Biochemist: What surface does the binder cover on this target, an eL8/eL30/eS12/Gadd45 domain-containing ribosomal protein from Gemmatimonadota?

Structural biologist: Its three-stranded sheet lies across a patch of strand residues and the neighboring loops and helices. Every structure and outcome here is computed by prediction, not measured.

Biochemist: The target sequence is MGTTPAAASEPLLRLLGLGVRARTVVLGVEPVRTALKAGKIVCVIAAADLSPRANEKVVRLAQAKKIPVVPGPTAGELGERLGRPAIMVAGVLDRALARGLMQSARVEPRRED

The starting binder is QYWVAPMIKAKSEEELIRKALKKLIKELNLPPEKAFDKPILEKIVATGNVRARAYEEDGYLYANVFILKN

Predicted starting complex, target first:
Amino acid sequence: MGTTPAAASEPLLRLLGLGVRARTVVLGVEPVRTALKAGKIVCVIAAADLSPRANEKVVRLAQAKKIPVVPGPTAGELGERLGRPAIMVAGVLDRALARGLMQSARVEPRRED
Amino acid sequence: QYWVAPMIKAKSEEELIRKALKKLIKELNLPPEKAFDKPILEKIVATGNVRARAYEEDGYLYANVFILKN
């Protein structure tokens, strides 16, 4: 089985790592849900293999609150980078960091014809 | 621009694909005929504006479908 490093996800993972160290990113279903309810979340990073439980508890709540949900790599890849076994969701508390994360997740596929 | 992230649940691959296409038609305002137009779908996927991952858990198939809306 090939475990390709998350090269396409590396900018996002780097930013998340910085945010964890700066305490501007919270990790995991319950901490993110709590911060969402408190109105502190600017965007949510969701694992590519997000579980039904994490979807119900966090992602649906974020969408109801009009909080952007940004696709990330798998929960395993997130966990490996951020020092956890697996991370289904991360919540971003800082607007500048959230902008960087949203930009890093975007492909700029413009036809210039 | 913003991402929406519907999760799709199904008992079969056929049901999963059908539900995913329905969500794409809705979120991207596609005419239903264009959902079956392979060149159009290939362009949408190539832009990276749709990202999906399917998996199986507890006898159900799931897909996380991330759609970037303008």

Each mutant is built on the incumbent, the best design so far. True or false: I25F with A35V is predicted to bind less tightly than the start.

Structural biologist: True, and the start stays. Binder I25, in the first helix, and A35, in a loop, have no steady target contact, and the mutant has no reliable pose. The added bulk may disturb the binder's fold.

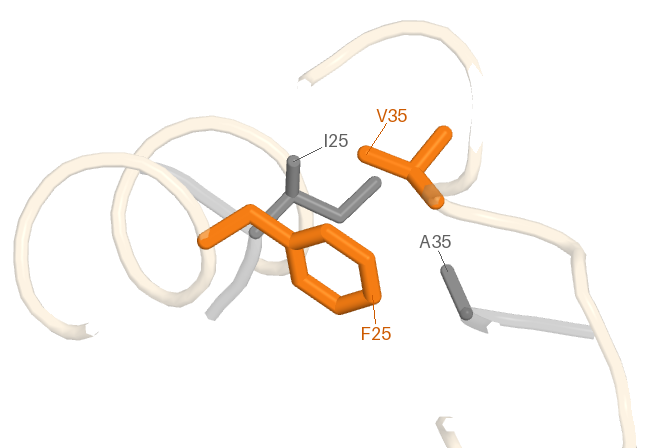
I25F and A35V, with no target residue in range; close-ups show old side chains gray, new ones orange and target residues blue. These views use one predicted model apiece and draw its polar contacts as dashes; the text follows the consensus of the predictions, so the two can differ.

Biochemist: Predict the direction in which P6F with F36L shifts affinity.

Structural biologist: Sharply upward in the model, making this the incumbent. Binder P6 only grazes target Q63, and neither new residue holds a target contact, though binder Y55 now rests against target L50. Proline lacks a backbone NH, so replacing it may regularize the first strand, but the swaps aren't separated.

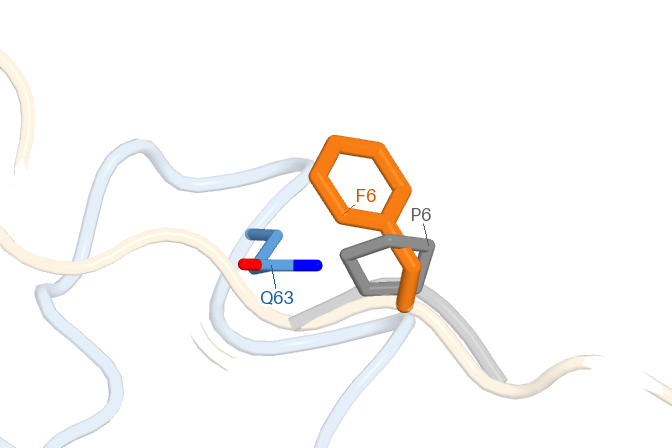
P6F, with target Q63.

Biochemist: Which way does predicted binding move with A35V and V65F?

Structural biologist: Upward, so both carry forward. Neither the loop position nor position 65, in the third strand, contacts the target steadily before or after. Binder W3 and A5 even lose their packing against target V70 and V69, so the contacts don't explain the gain. Evidently A35V can be tolerated.

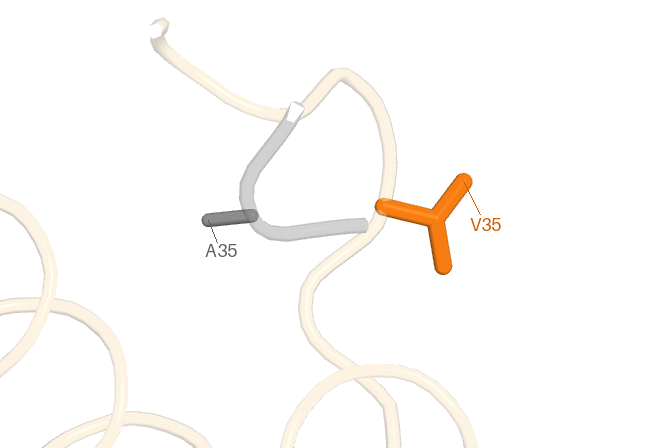
A35V, with the old binder laid onto the new pose and no target residue in range.

Biochemist: Is the M7L, N64V mutant a stronger predicted binder than the incumbent?

Structural biologist: No, about equivalent, and it isn't kept. Leucine touches target P52 and N55 as methionine does. In the third strand, valine gives up N64's hydrogen bonds to the backbone of target A48 and L50, but lies against D49 and L50. Binder R53 also reaches target T74. New packing may offset the lost bonds.

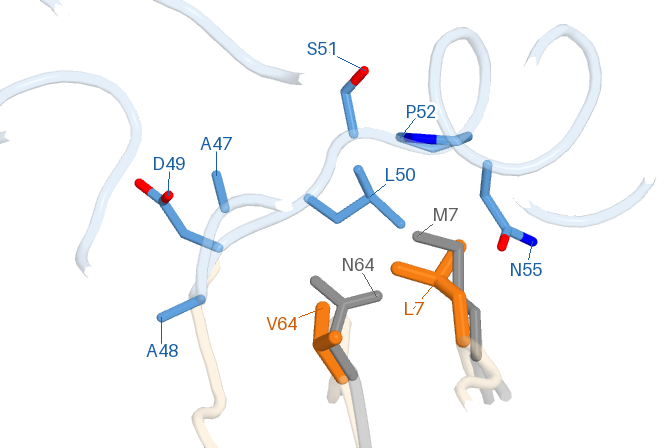
M7L and N64V, with target A48, D49, L50, P52 and N55.

Biochemist: Does M7A with Y62S bind more tightly in the model?

Structural biologist: No, far less tightly, so the incumbent stands. Binder M7 covers target P52 and N55, and Y62, on the third strand, also meets P52. With both shortened, no convincing pose emerges. Stripping the nonpolar cover from that proline is a plausible cause.

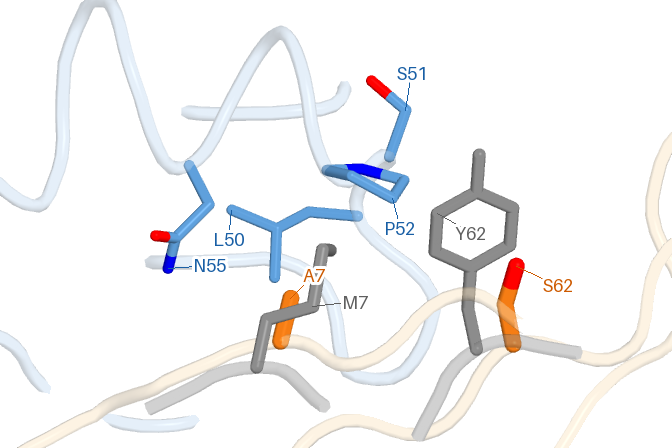
M7A and Y62S, with target L50, S51, P52 and N55.

Biochemist: True or false: Y55T with Y62F is expected to bind less tightly.

Structural biologist: False; predicted binding is roughly equal, and the incumbent stays. On the second strand, threonine keeps Y55's contact with target D49 but loses its hydrogen bond to the L50 backbone. F62 still meets target P52, joined by binder E57. Both tyrosine hydroxyls seem dispensable in this combination.

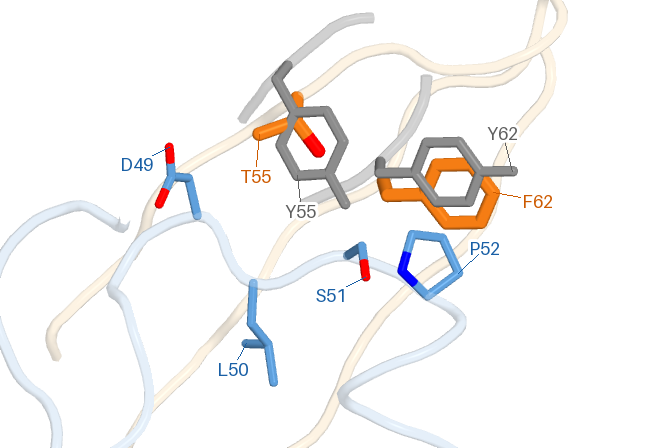
Y55T and Y62F, with target D49, L50, S51 and P52.

Biochemist: Predict how A52K with F66Y shifts affinity.

Structural biologist: Steeply downward in the model, so it's dropped. Binder A52, in the second strand, brushes target T3, while lysine holds no contact. Y66, in the third, keeps phenylalanine's contacts with target A46 and P71 and adds a hydrogen bond to the A47 backbone. Binder R51 gains a salt bridge with target E108, but N64 loses its packing against L50. Burying the hydroxyl may cost more than its bond repays, or the lysine may strain the fold.

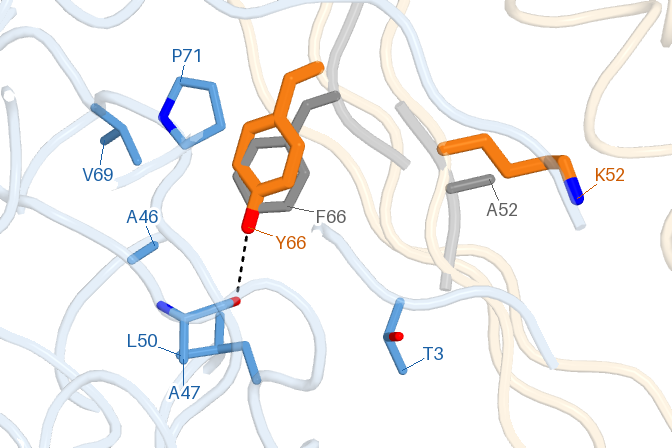
F66Y and A52K, with target T3, A46, A47 and P71.

Biochemist: Which direction does computed binding take with V4W and R51E?

Structural biologist: Downward, and neither is kept. On the first strand, tryptophan leans against target Q63, which valine only skims. Binder W3 and A5 regain their packing, and W3 forms a backbone hydrogen bond with target V69, while R53 loses target D49. E51, on the second strand, still touches target P71, but a negative charge near target E108 may be unwelcome.

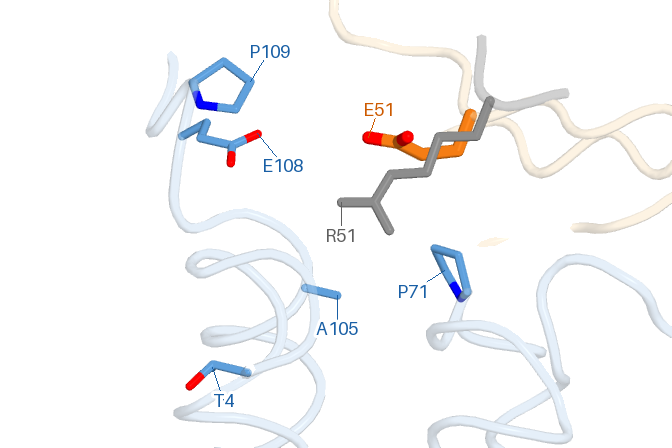
R51E, with target P71, A105 and E108.

Biochemist: Is Y55V with F66Y a stronger predicted binder?

Structural biologist: No, much weaker, and it's discarded. V55 keeps target D49 but loses the L50 hydrogen bond, and binder E57 settles against P52. Y66 meets target A46 and P71, this time without a hydrogen bond. Since the threonine mutant loses the same L50 bond harmlessly and both F66Y mutants fall badly, I suspect the added hydroxyl, though it's never tested alone.

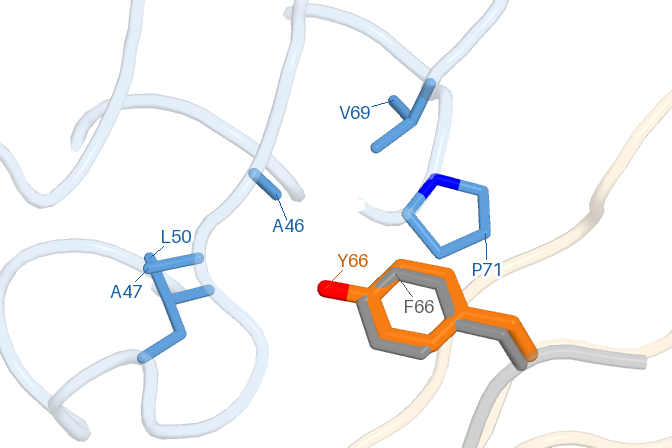
F66Y, with target A46, A47, L50, V69 and P71.

Biochemist: Does E57K with F66M bind more tightly in the model?

Structural biologist: No, less tightly, so the incumbent holds. Binder position 57, on the second strand, only grazes target P52 with either charge. M66 keeps target P71 but trades A46 for V69 and V70, and binder N64 loses its packing against L50. A flexible chain may fill this nonpolar site less well than a flat ring.

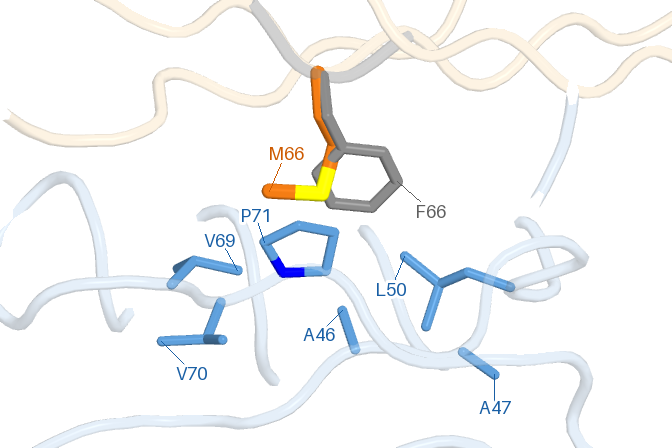
F66M, with target A46, V69, V70 and P71.

Biochemist: True or false: Q1D with R53E is predicted to bind less tightly.

Structural biologist: True, so we leave it. At the binder's N terminus, aspartate turns a glancing contact with target R106 into a salt bridge, and W3 regains target V70. E53, on the second strand, lies against target A48 and D49 as arginine does. Putting a carboxylate beside D49 may outweigh the exposed salt bridge.

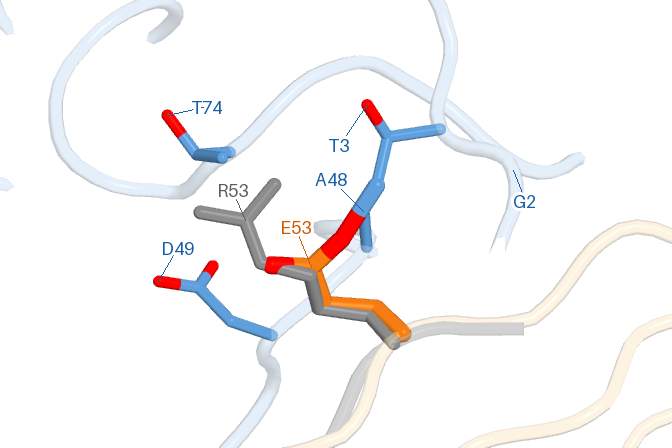
R53E, with target A48, D49 and T74.

Biochemist: Predict the shift in affinity for W3A with G48Q.

Structural biologist: Upward; affinity likely rises, and this becomes the incumbent. Binder W3, on the first strand, rests against target P71, whereas alanine just brushes Q63 and V69. The binder's loop position 48 has no steady contact either way. The pose shifts, and binder Y2 now nestles against target P68, V69 and V70. Removing the bulky indole may allow that, though G48Q could contribute.

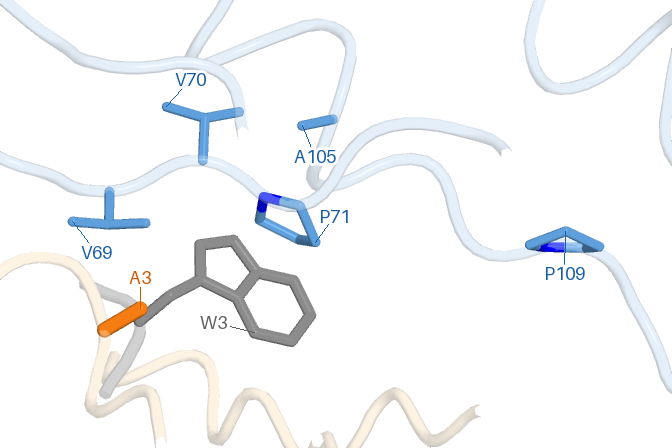
W3A, with target V69, V70, P71 and A105.

Biochemist: Which way does predicted binding move with V4L and A5G?

Structural biologist: Far downward, so neither carries forward. Leucine makes fuller contact with target Q63 than valine does. But binder A5's backbone hydrogen bond to Q63 disappears, glycine only skims target V59, Q63 and V69, and binder Y2 loses V69. Glycine's flexibility may loosen the first strand.

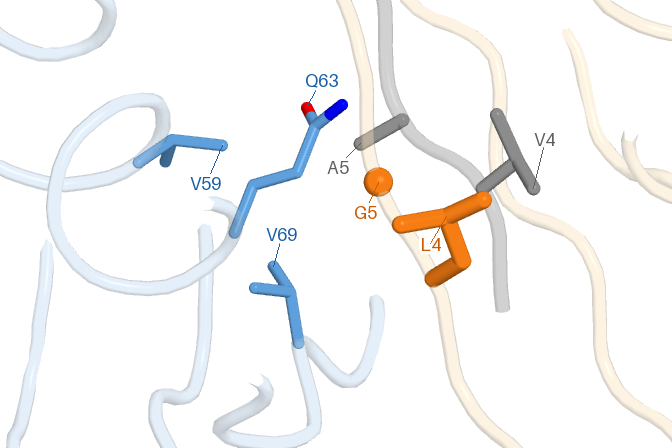
A5G and V4L, with target V59, Q63 and V69.

Biochemist: Is Y55S with F66I a stronger predicted binder?

Structural biologist: No, far weaker, and the incumbent remains. The swaps remove the tyrosine that meets target D49 and L50 and the ring against A46 and P71, and the model finds no dependable pose. Branched isoleucine may fit the ring's site poorly, though serine could share the blame.

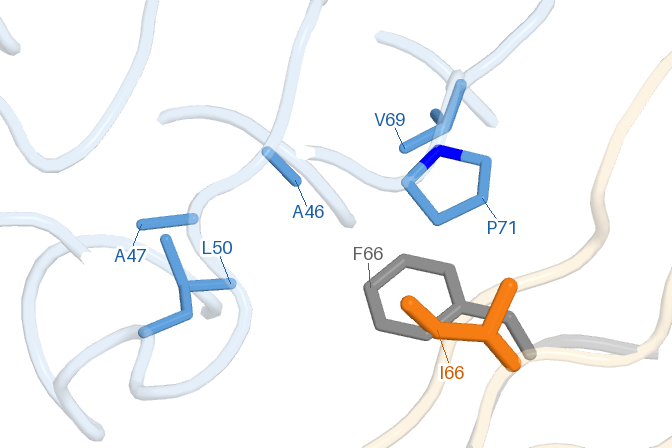
F66I, with target A46, L50, V69 and P71.

Biochemist: Does F6Y with M7L bind more tightly in the model?

Structural biologist: No, far less tightly, and it's rejected. Binder F6 has no steady target contact, M7 now covers target S51, P52 and N55, and the mutant can't be placed with confidence. M7L appears earlier without harm, so the hydroxyl at position 6 may upset the fold, or leucine may suit the shifted pose less well.

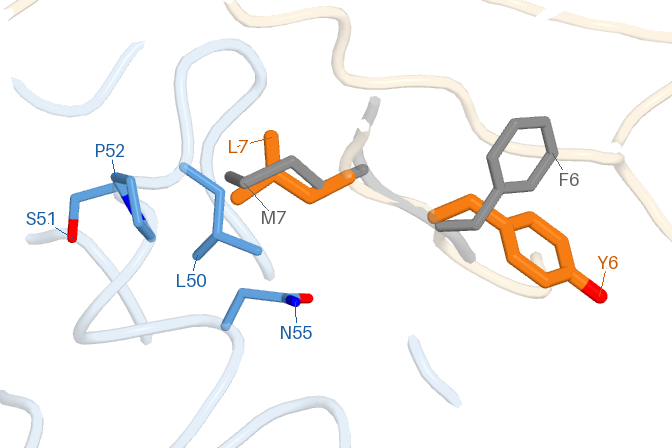
M7L and F6Y, with target L50, S51, P52 and N55.

Biochemist: True or false: M7L with R53Y is expected to bind less tightly.

Structural biologist: True, by a wide margin, so the incumbent stays. L7 keeps target P52 and N55 but misses S51. Y53 keeps target A48 and D49 and adds T74, but offers D49 no positive charge. Farther off, binder Y2 loses target V69 and R106, and binder K69 loses its backbone hydrogen bond to R106. Either swap might unsettle the pose.

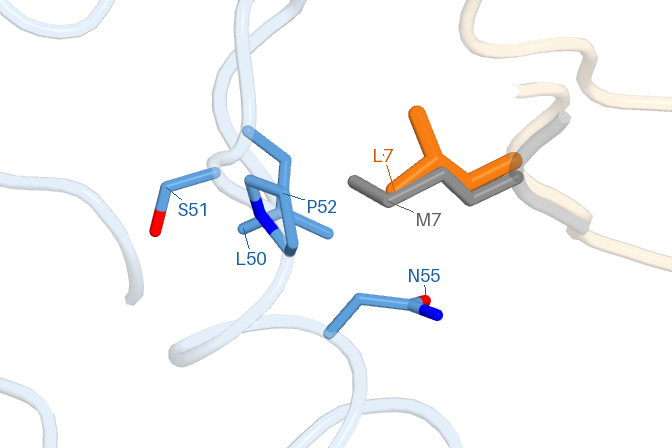
M7L, with target L50, S51, P52 and N55.

Biochemist: Predict how P39G with E56K shifts affinity.

Structural biologist: In neither direction; affinity is likely about unchanged, and the swaps aren't kept. Binder position 39, in the second helix, and 56, in the second strand, have no steady target contact before or after, which fits that result.

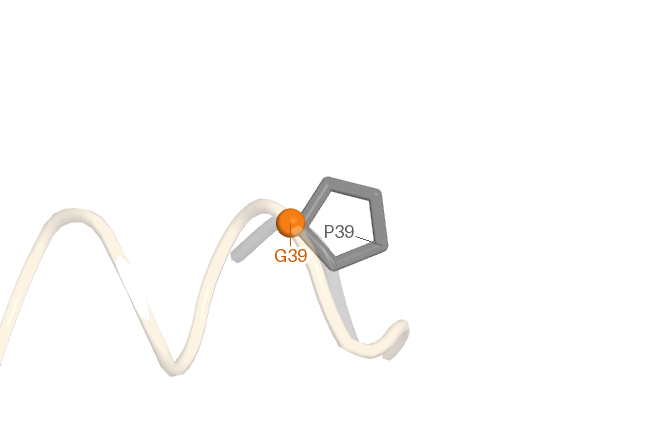
P39G, with no target residue in range.

Biochemist: Which design is best overall?

Structural biologist: The one carrying W3A, P6F, A35V, F36L, G48Q and V65F. It has a confidently modelled interface and is predicted to bind far better than the start, although none of those new side chains makes a steady target contact.

Its sequence is QYAVAFMIKAKSEEELIRKALKKLIKELNLPPEKVLDKPILEKIVATQNVRARAYEEDGYLYANFFILKN

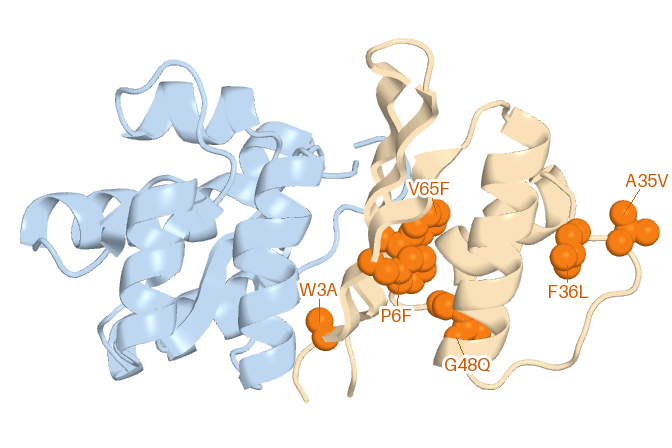
The final complex, with the target pale blue, the binder pale orange and side chains that differ from the start as orange spheres.

Biochemist: So what does this target want from a binder?

Structural biologist: With the caution that every swap comes paired, the predictions favor phenylalanine at binder position 66, against target A46 and P71, with binder R51 and L68 also meeting P71. They favor nonpolar cover for target P52, from methionine at 7 and an aromatic ring at 62. Arginine suits 53, beside target D49. Binder Y55 and N64 hydrogen-bond to the backbone of that target loop, though each appears replaceable.

Along the first strand, they favor a small residue at 3, with binder Y2 lying across target P68, V69, V70, M102 and R106, and alanine at 5, whose backbone bonds to target Q63. Away from the interface, F6 and F65 belong to the improved designs and may support the sheet.

They disfavor mutants with tyrosine, methionine or isoleucine at 66, glutamate at 51 or 53, glycine at 5, or small residues at both 7 and 62. An extra hydrogen bond or salt bridge is no guarantee of better predicted binding.